# Minibinder variants against an HxlR family regulator

The target was an HxlR family transcriptional regulator from Streptomyces.

Target sequence: METDFDHEGNGRHEDHRERGAVGGCGRGSEVLPRGRAPRATLELIAGKWTMLALVALADGRALRFNELRRRLDGVTQKMLTQTLRALEREGLLTRTVFPTVPPRVEYRLTALGEEIAQLVTRIAEWSASRADQLCAARATFDRRAPHPRPLSA

Starting binder: GYEFVSEGTDEDGNIVRLYRKPNVPAEEILEFVRDVEADPDLKLFSVMFDDEDVILAIRNKKTGNYVTIDFPFEYEARDPLKEALKEILQ

Folding the sequences together gives this model.
Amino acid sequence: METDFDHEGNGRHEDHRERGAVGGCGRGSEVLPRGRAPRATLELIAGKWTMLALVALADGRALRFNELRRRLDGVTQKMLTQTLRALEREGLLTRTVFPTVPPRVEYRLTALGEEIAQLVTRIAEWSASRADQLCAARATFDRRAPHPRPLSA
Amino acid sequence: GYEFVSEGTDEDGNIVRLYRKPNVPAEEILEFVRDVEADPDLKLFSVMFDDEDVILAIRNKKTGNYVTIDFPFEYEARDPLKEALKEILQ
């Protein structure tokens, strides 16, 4: 823990949490407490562009930025840059600048990144293989849901 | 200072050395480019412009070897830096 007055009091934030704040059952009912590293990593990975980038890199190839952008239809350059930087910060991907002329930049998963990319790819495959069943379930729900009424006021 | 990153060769066997210098203000990058352009022994061979990096390849005319420098910059500097580089390199 670092508390540093050189930052004008900024370094004194200490997260305190009540243990067992989740209601109900014992240990098995607690889902990734807020403010912990595993929760933060899950939230990153669950991002739309993060999951799609992991799938695009899952075959282990090094890809250039524009190759990734083409594979991720609809991603902006800013969103892709932020996504790749976050993955690099988490140790899931490396960015390599090659000493060539003209310069070349490539992105590749680390071994840790390959592990999570396999999981995400299975989620993507499940979604594709169950698309008709999911569509049917949604249609059934939509037939039963009353049409929302605007609140009067 | 410049941080050495790696070294390679081009197709003709010339040495290509890659450096990186973070936290350089855009004005200083522009001044460096002007210094390269003013040096009769150097040629700015290529510029690769990214959202948060500019990567310059500089050829030493006497040896044929290259120095490649990766300059990260703050996103807000992107458009002014790109415009100023276009003006210098016309």

All structures here were predicted, and every binding outcome was computed from them rather than measured.

## E52D/Y66P

The first variant changed the binder's Glu52, in a loop, and Tyr66, in strand 5. Neither had assignable contacts, because the starting design could not be placed reliably on the target. The pair was predicted to impair binding and was dropped. Placement stayed uncertain, though proline, which lacks a backbone NH, may have disturbed the strand.

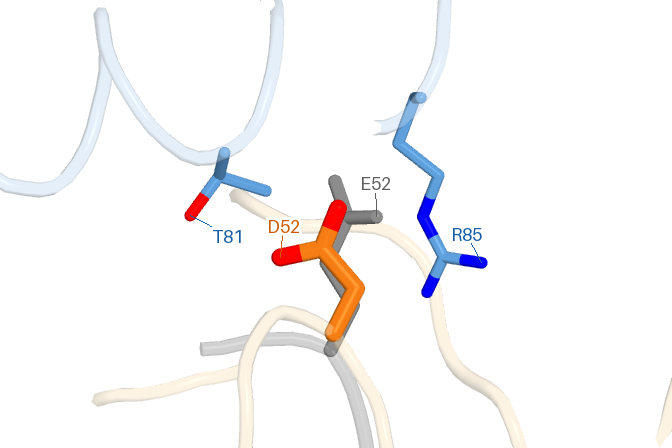
E52D, with the old side chain in gray, the new one in orange, and target Thr81 and Arg85 in blue. In every panel, a dashed line is a polar contact in that particular model; only those that persist from model to model count as bonds in the text.

## I55Y/A57Y

Tyrosines replaced Ile55 and Ala57 in binder strand 4, neither with known partners. Predicted binding was reduced, so the starting design stayed. No dependable pose emerged to explain the result.

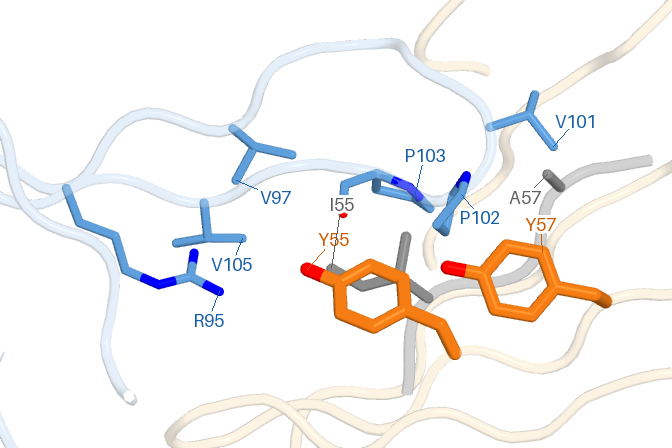
I55Y/A57Y with target Arg95, Val97, Val101, Pro103 and Val105.

## M48F/D50K

In binder strand 3, Met48 became aromatic and Asp50 became positive, again with no established contacts to start from. This variant was predicted to bind worse and was set aside. Its position on the target was too uncertain to suggest a cause.

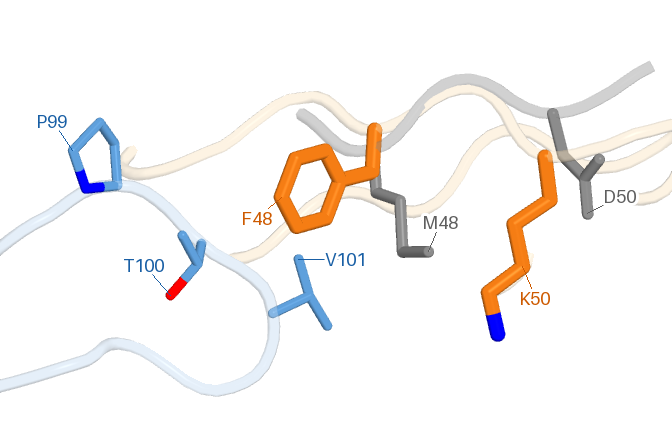
M48F/D50K with target Pro99, Thr100 and Val101, the old binder overlaid on the new pose.

## F45E/D51G

Binder Phe45 in strand 3 became glutamate and loop residue Asp51 became glycine. Their original contacts were likewise undefined. The changes were predicted to improve binding, and this became the working design.

The binder now took a definite pose, with the Gly51 backbone hydrogen bonded to target Gln77 and Glu45 grazing target Val101. Removing one charge from a run of acidic residues may have let the loop settle, although neither change was tested alone.

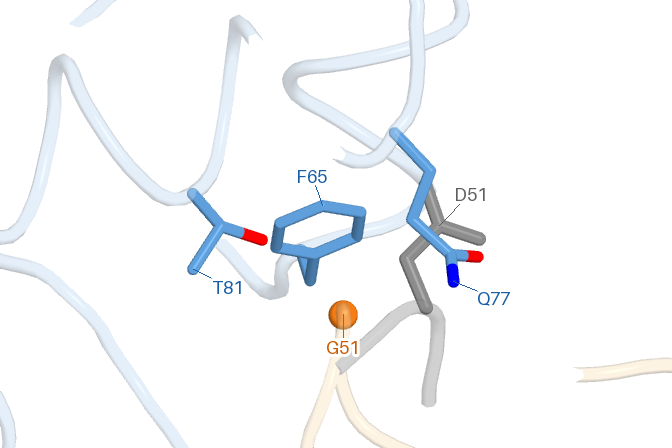
D51G with target Phe65, Gln77 and Thr81, the old binder overlaid on the new pose.

## G8A/G51D

Alanine replaced Gly8, a strand 1 residue that brushed target Pro99, and aspartate replaced Gly51, whose backbone bonded to target Gln77. Predicted binding was sharply reduced, and both glycines were retained. The binder again lacked a reliable pose, as in every earlier design with Asp51, which suggests that this spot tolerates a carboxylate poorly.

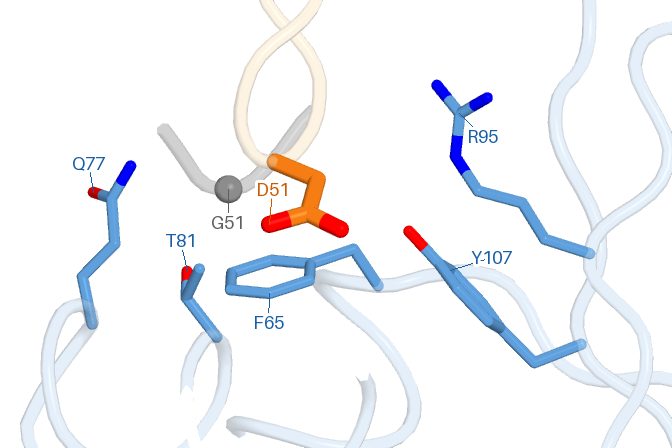
G51D with target Phe65, Gln77, Thr81, Arg95 and Tyr107.

## T68V/P72E

Both changes lay in binder strand 5, where Thr68 lightly touched target Thr100 and Pro103, and Pro72 just reached target Arg85. The variant was predicted to bind much more tightly and became the working design.

Val68 packed against target Pro103, while Glu72 made glancing contact with target Arg85 and Arg95. Elsewhere, binder Tyr75 settled against target Gln82 and Arg85, and binder Arg20 no longer sat near the like charge of target Arg95. Valine swaps threonine's hydroxyl for a methyl, probably a better match for a proline ring. Replacing Pro72 may also have steadied the strand while adding negative charge near the arginines.

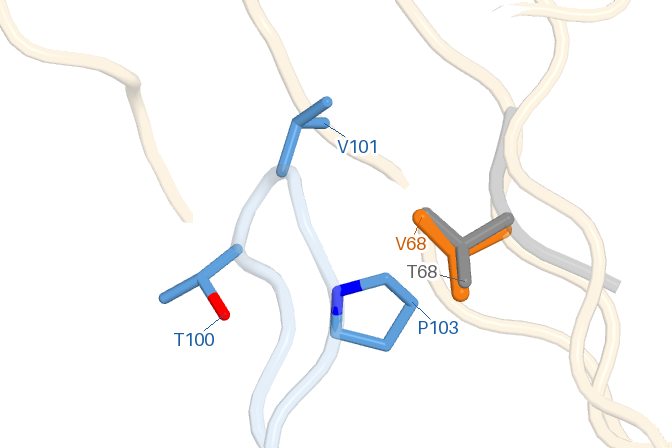
T68V with target Thr100, Val101 and Pro103.

## L18P/R78T

Binder Leu18, which rested on target Val97 from strand 2, became proline. Binder Arg78, in helix 2 near the similarly charged target Lys78, became threonine. The pair was expected to reduce affinity greatly and was not kept.

Pro18 scarcely reached Val97, and binder Val16, Ile55 and Tyr75 each lost a packing contact. Proline probably distorted the sheet, outweighing any relief of charge repulsion.

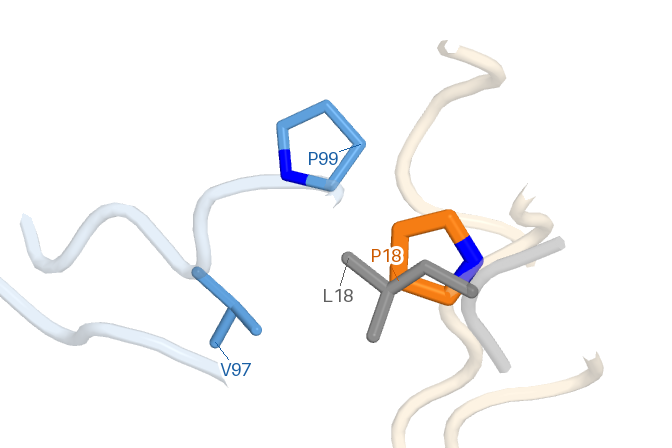
L18P with target Val97 and Pro99.

## G51Y/I55L

Tyrosine replaced binder Gly51, the backbone partner of target Gln77, and leucine replaced Ile55, which lay against target Val97 and Pro103. The variant was predicted to bind more weakly, leaving the working design as it was.

Tyr51 made extensive contacts, including with target Leu84, Arg85, Glu88 and Tyr107, and Leu55 added target Val105. But the pose shifted, and binder Asp50 lost its packing against Tyr107 while Glu52 lost its bond to Gln77. The large ring may have won its contacts by displacing better ones.

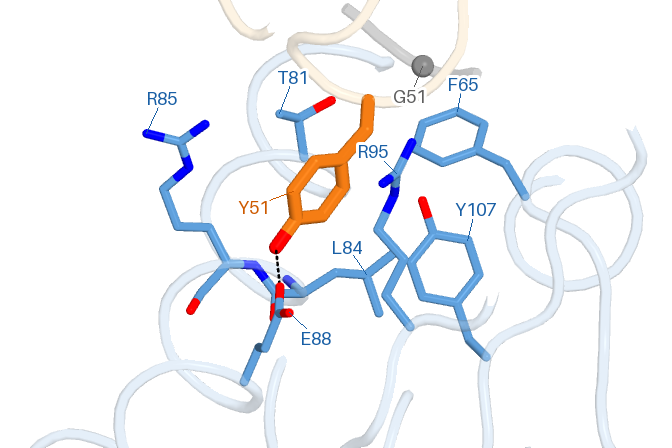
G51Y with target Phe65, Thr81, Leu84, Arg85, Glu88, Arg95 and Tyr107.

## F73I/Y75R

This variant changed binder Phe73, a loop residue whose backbone bonded to target Arg85, and Tyr75 in helix 2, which leaned on target Gln82 and Arg85. Predicted binding was essentially unchanged, and the pair was not adopted.

Ile73 only skimmed Arg85, and Arg75 found no consistent partner. New salt bridges, from binder Glu72 to target Arg85 and binder Glu76 to target Lys78, may have offset the losses.

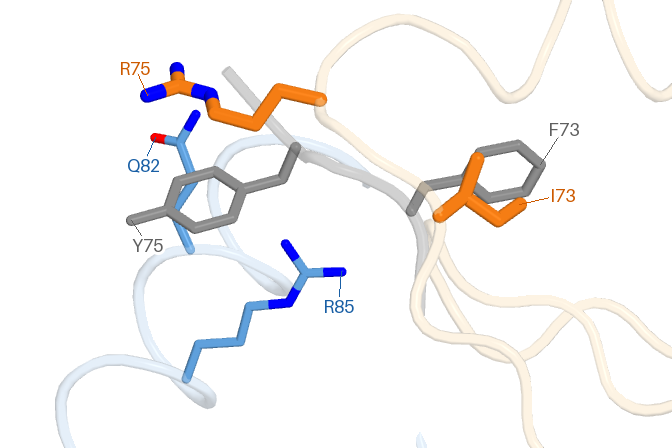
F73I/Y75R with target Gln82 and Arg85.

## E52D/D53S

Two neighboring binder side chains were shortened. Glu52 had packed against target Gln77, Lys78 and Thr81, with hydrogen bonds to Gln77 and Thr81. Asp53, in strand 4, had formed salt bridges with target Arg85 and Arg95. Predicted binding improved, and both changes entered the working design.

Asp52 packed against Thr81 and formed a salt bridge with Arg85, while Ser53 hydrogen bonded to both arginines. Binder Glu72 also paired with Arg85, and Tyr75 moved to target Gln77 and Lys78, though Gly51 lost its backbone bond. Since the binder gave up a negative charge, the placement of its acids probably mattered more than their number.

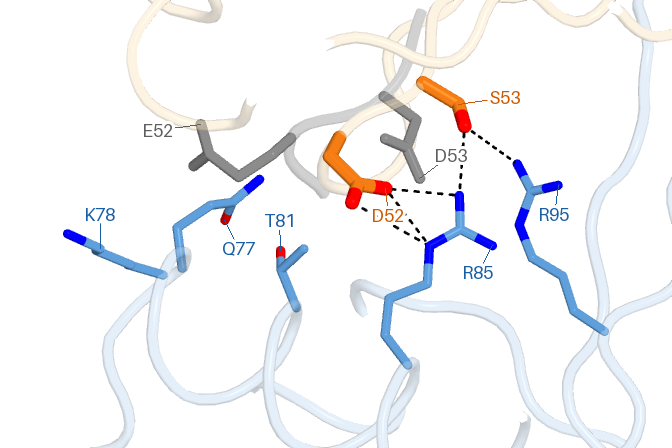
E52D/D53S with target Gln77, Lys78, Thr81, Arg85 and Arg95.

## G8M/D52L

Binder Gly8, at the edge of target Pro99, became methionine, and Asp52, paired with target Arg85, became leucine. The variant was predicted to bind far worse and was discarded.

Met8 packed against Pro99, and Leu52 against target Thr81, Leu84 and Arg85. However, the salt bridge disappeared, as did the bond from binder Ser53 to Arg85. Nonpolar contact was apparently a poor substitute for these interactions, though methionine may have shared the blame.

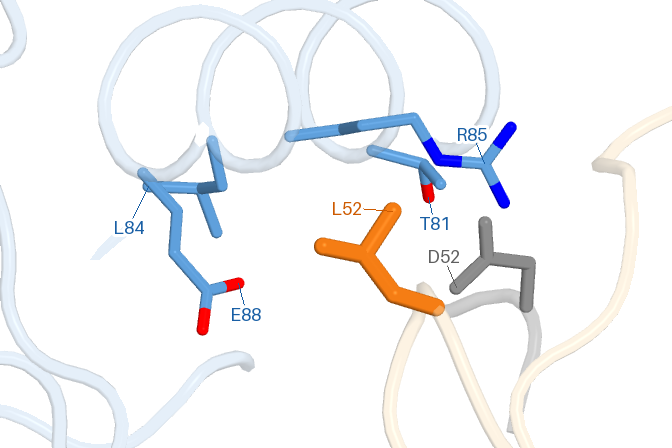
D52L with target Thr81, Leu84, Arg85 and Glu88.

## Y66M/V68M

Methionines replaced binder Tyr66 and Val68, which sat against target Val101 and Pro103, respectively. The changes were predicted to impair binding severely and were not carried forward.

Met66 still met Val101, and Met68 spread across target Pro99, Thr100 and Pro103. Yet the binder shifted, and its Val16, Leu18 and Ala57 each lost packing with that loop. A long side chain at position 68 may have crowded a site that valine fitted.

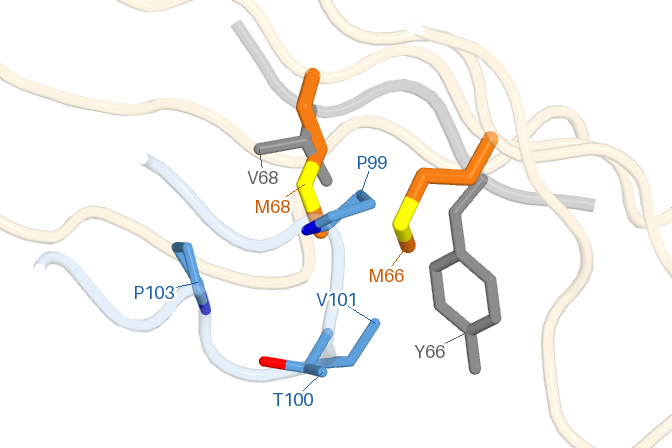
Y66M/V68M with target Pro99, Thr100, Val101 and Pro103.

## G51L/R78L

Leucines replaced binder Gly51, which lightly contacted target Phe65, Gln77 and Thr81, and binder Arg78, which now rested on Gln77. Predicted binding stayed about the same, so the working design stood.

Leu51 nestled among target Phe65, Thr81, Leu84, Arg85 and Tyr107, while Leu78 hardly reached Gln77. Binder Asp50, Ser53 and Ala57 each lost a contact, perhaps canceling the benefit of the added packing.

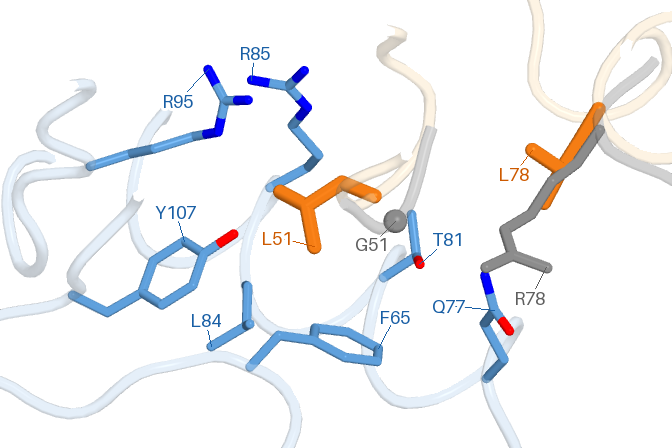
G51L/R78L with target Phe65, Gln77, Thr81, Leu84, Arg85 and Tyr107.

## E7D/D52E

Binder Glu7, grazing target Pro99 from strand 1, was shortened, and Asp52, which contacted target Thr81 and Arg85, was lengthened. The swap was expected to reduce affinity and was left behind.

Asp7 remained peripheral. Glu52 kept Thr81 but lost the salt bridge, and binder Ser53 also lost its bond to Arg85. One extra methylene probably put the same charge out of position.

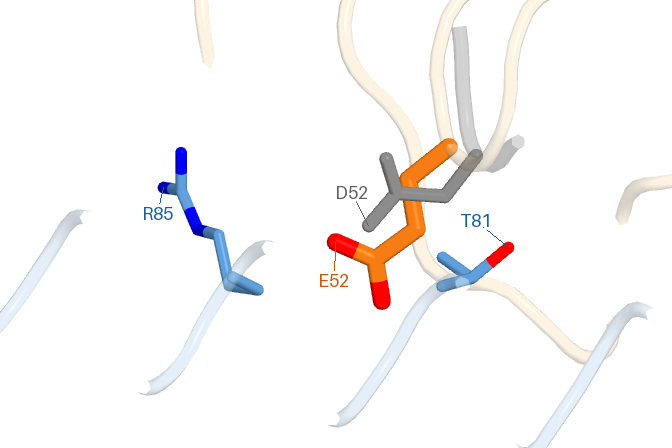
D52E with target Thr81 and Arg85.

## M48K/Y75T

Lysine replaced binder Met48, which covered target Pro103 and Val105. Threonine replaced Tyr75, which lay along target Gln77, Lys78 and Thr81 and bonded to the Lys78 backbone. Predicted binding fell steeply, and neither change was kept.

Lys48 made only faint contact, and Thr75 retained just the packing against Lys78. A charge likely suited the nonpolar patch poorly, and threonine lacked tyrosine's reach, but their separate effects were unresolved.

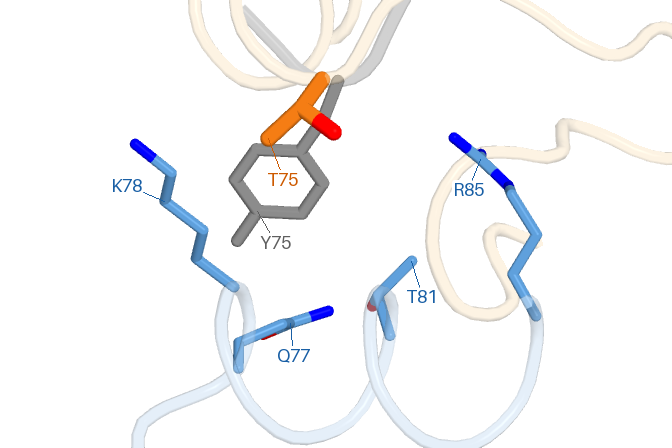
Y75T with target Gln77, Lys78, Thr81 and Arg85.

## G8A/I55V

Binder Gly8, just touching target Pro99, gained a methyl group, while Ile55, against target Val97 and Pro103, lost one. Predicted binding was little altered, and the working design was retained.

Ala8 packed against Pro99, and Val55 kept Pro103 but lost Val97, which binder Asp70 now contacted. Small gains and losses may have balanced. The tolerance of Ala8 here also points to Asp51 as the likelier problem in G8A/G51D.

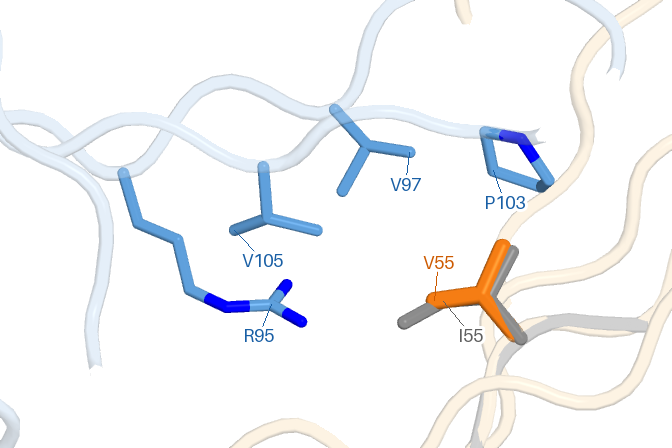
I55V with target Arg95, Val97, Pro103 and Val105.

## The best design and what the target wants

The best design came from the E52D/D53S variant and carried F45E/D51G/E52D/D53S/T68V/P72E in all. It was predicted to bind far better than the start.

Final sequence: GYEFVSEGTDEDGNIVRLYRKPNVPAEEILEFVRDVEADPDLKLESVMFDGDSVILAIRNKKTGNYVVIDFEFEYEARDPLKEALKEILQ

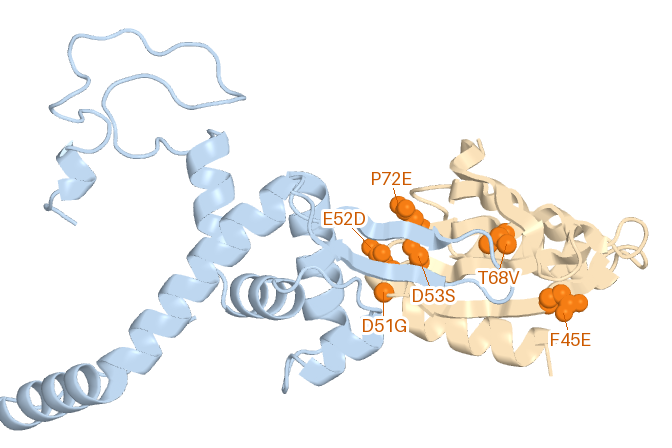
The final complex, with the target in pale blue, the binder in pale orange and side chains that differ from the start as orange spheres.

The predictions favor a largely nonpolar sheet face against target Val97, Pro99, Val101, Pro103 and Val105. Binder Val16, Leu18, Met48, Ile55, Ala57, Tyr66 and Val68 supplied it, with compact valine apparently well suited to position 68.

Beside that patch, they favor precisely placed acidic and polar groups. Binder Asp50 and Asp70 paired with target Arg95, Asp52 and Glu72 paired with target Arg85, and Ser53 bonded to both. From binder helix 2, Tyr75 and Arg78 packed against the target helix around Gln77, while Glu76 paired with target Lys78. At binder position 51, glycine served and leucine appeared tolerable.

Because changes came in pairs, lessons about single positions remain inferences. With that limit, the predictions argue against proline in the binder's strands, aspartate or tyrosine at 51, leucine or glutamate in place of Asp52, charge at 48 combined with a small residue at 75, and larger side chains that gain contacts by pushing their neighbors off the target.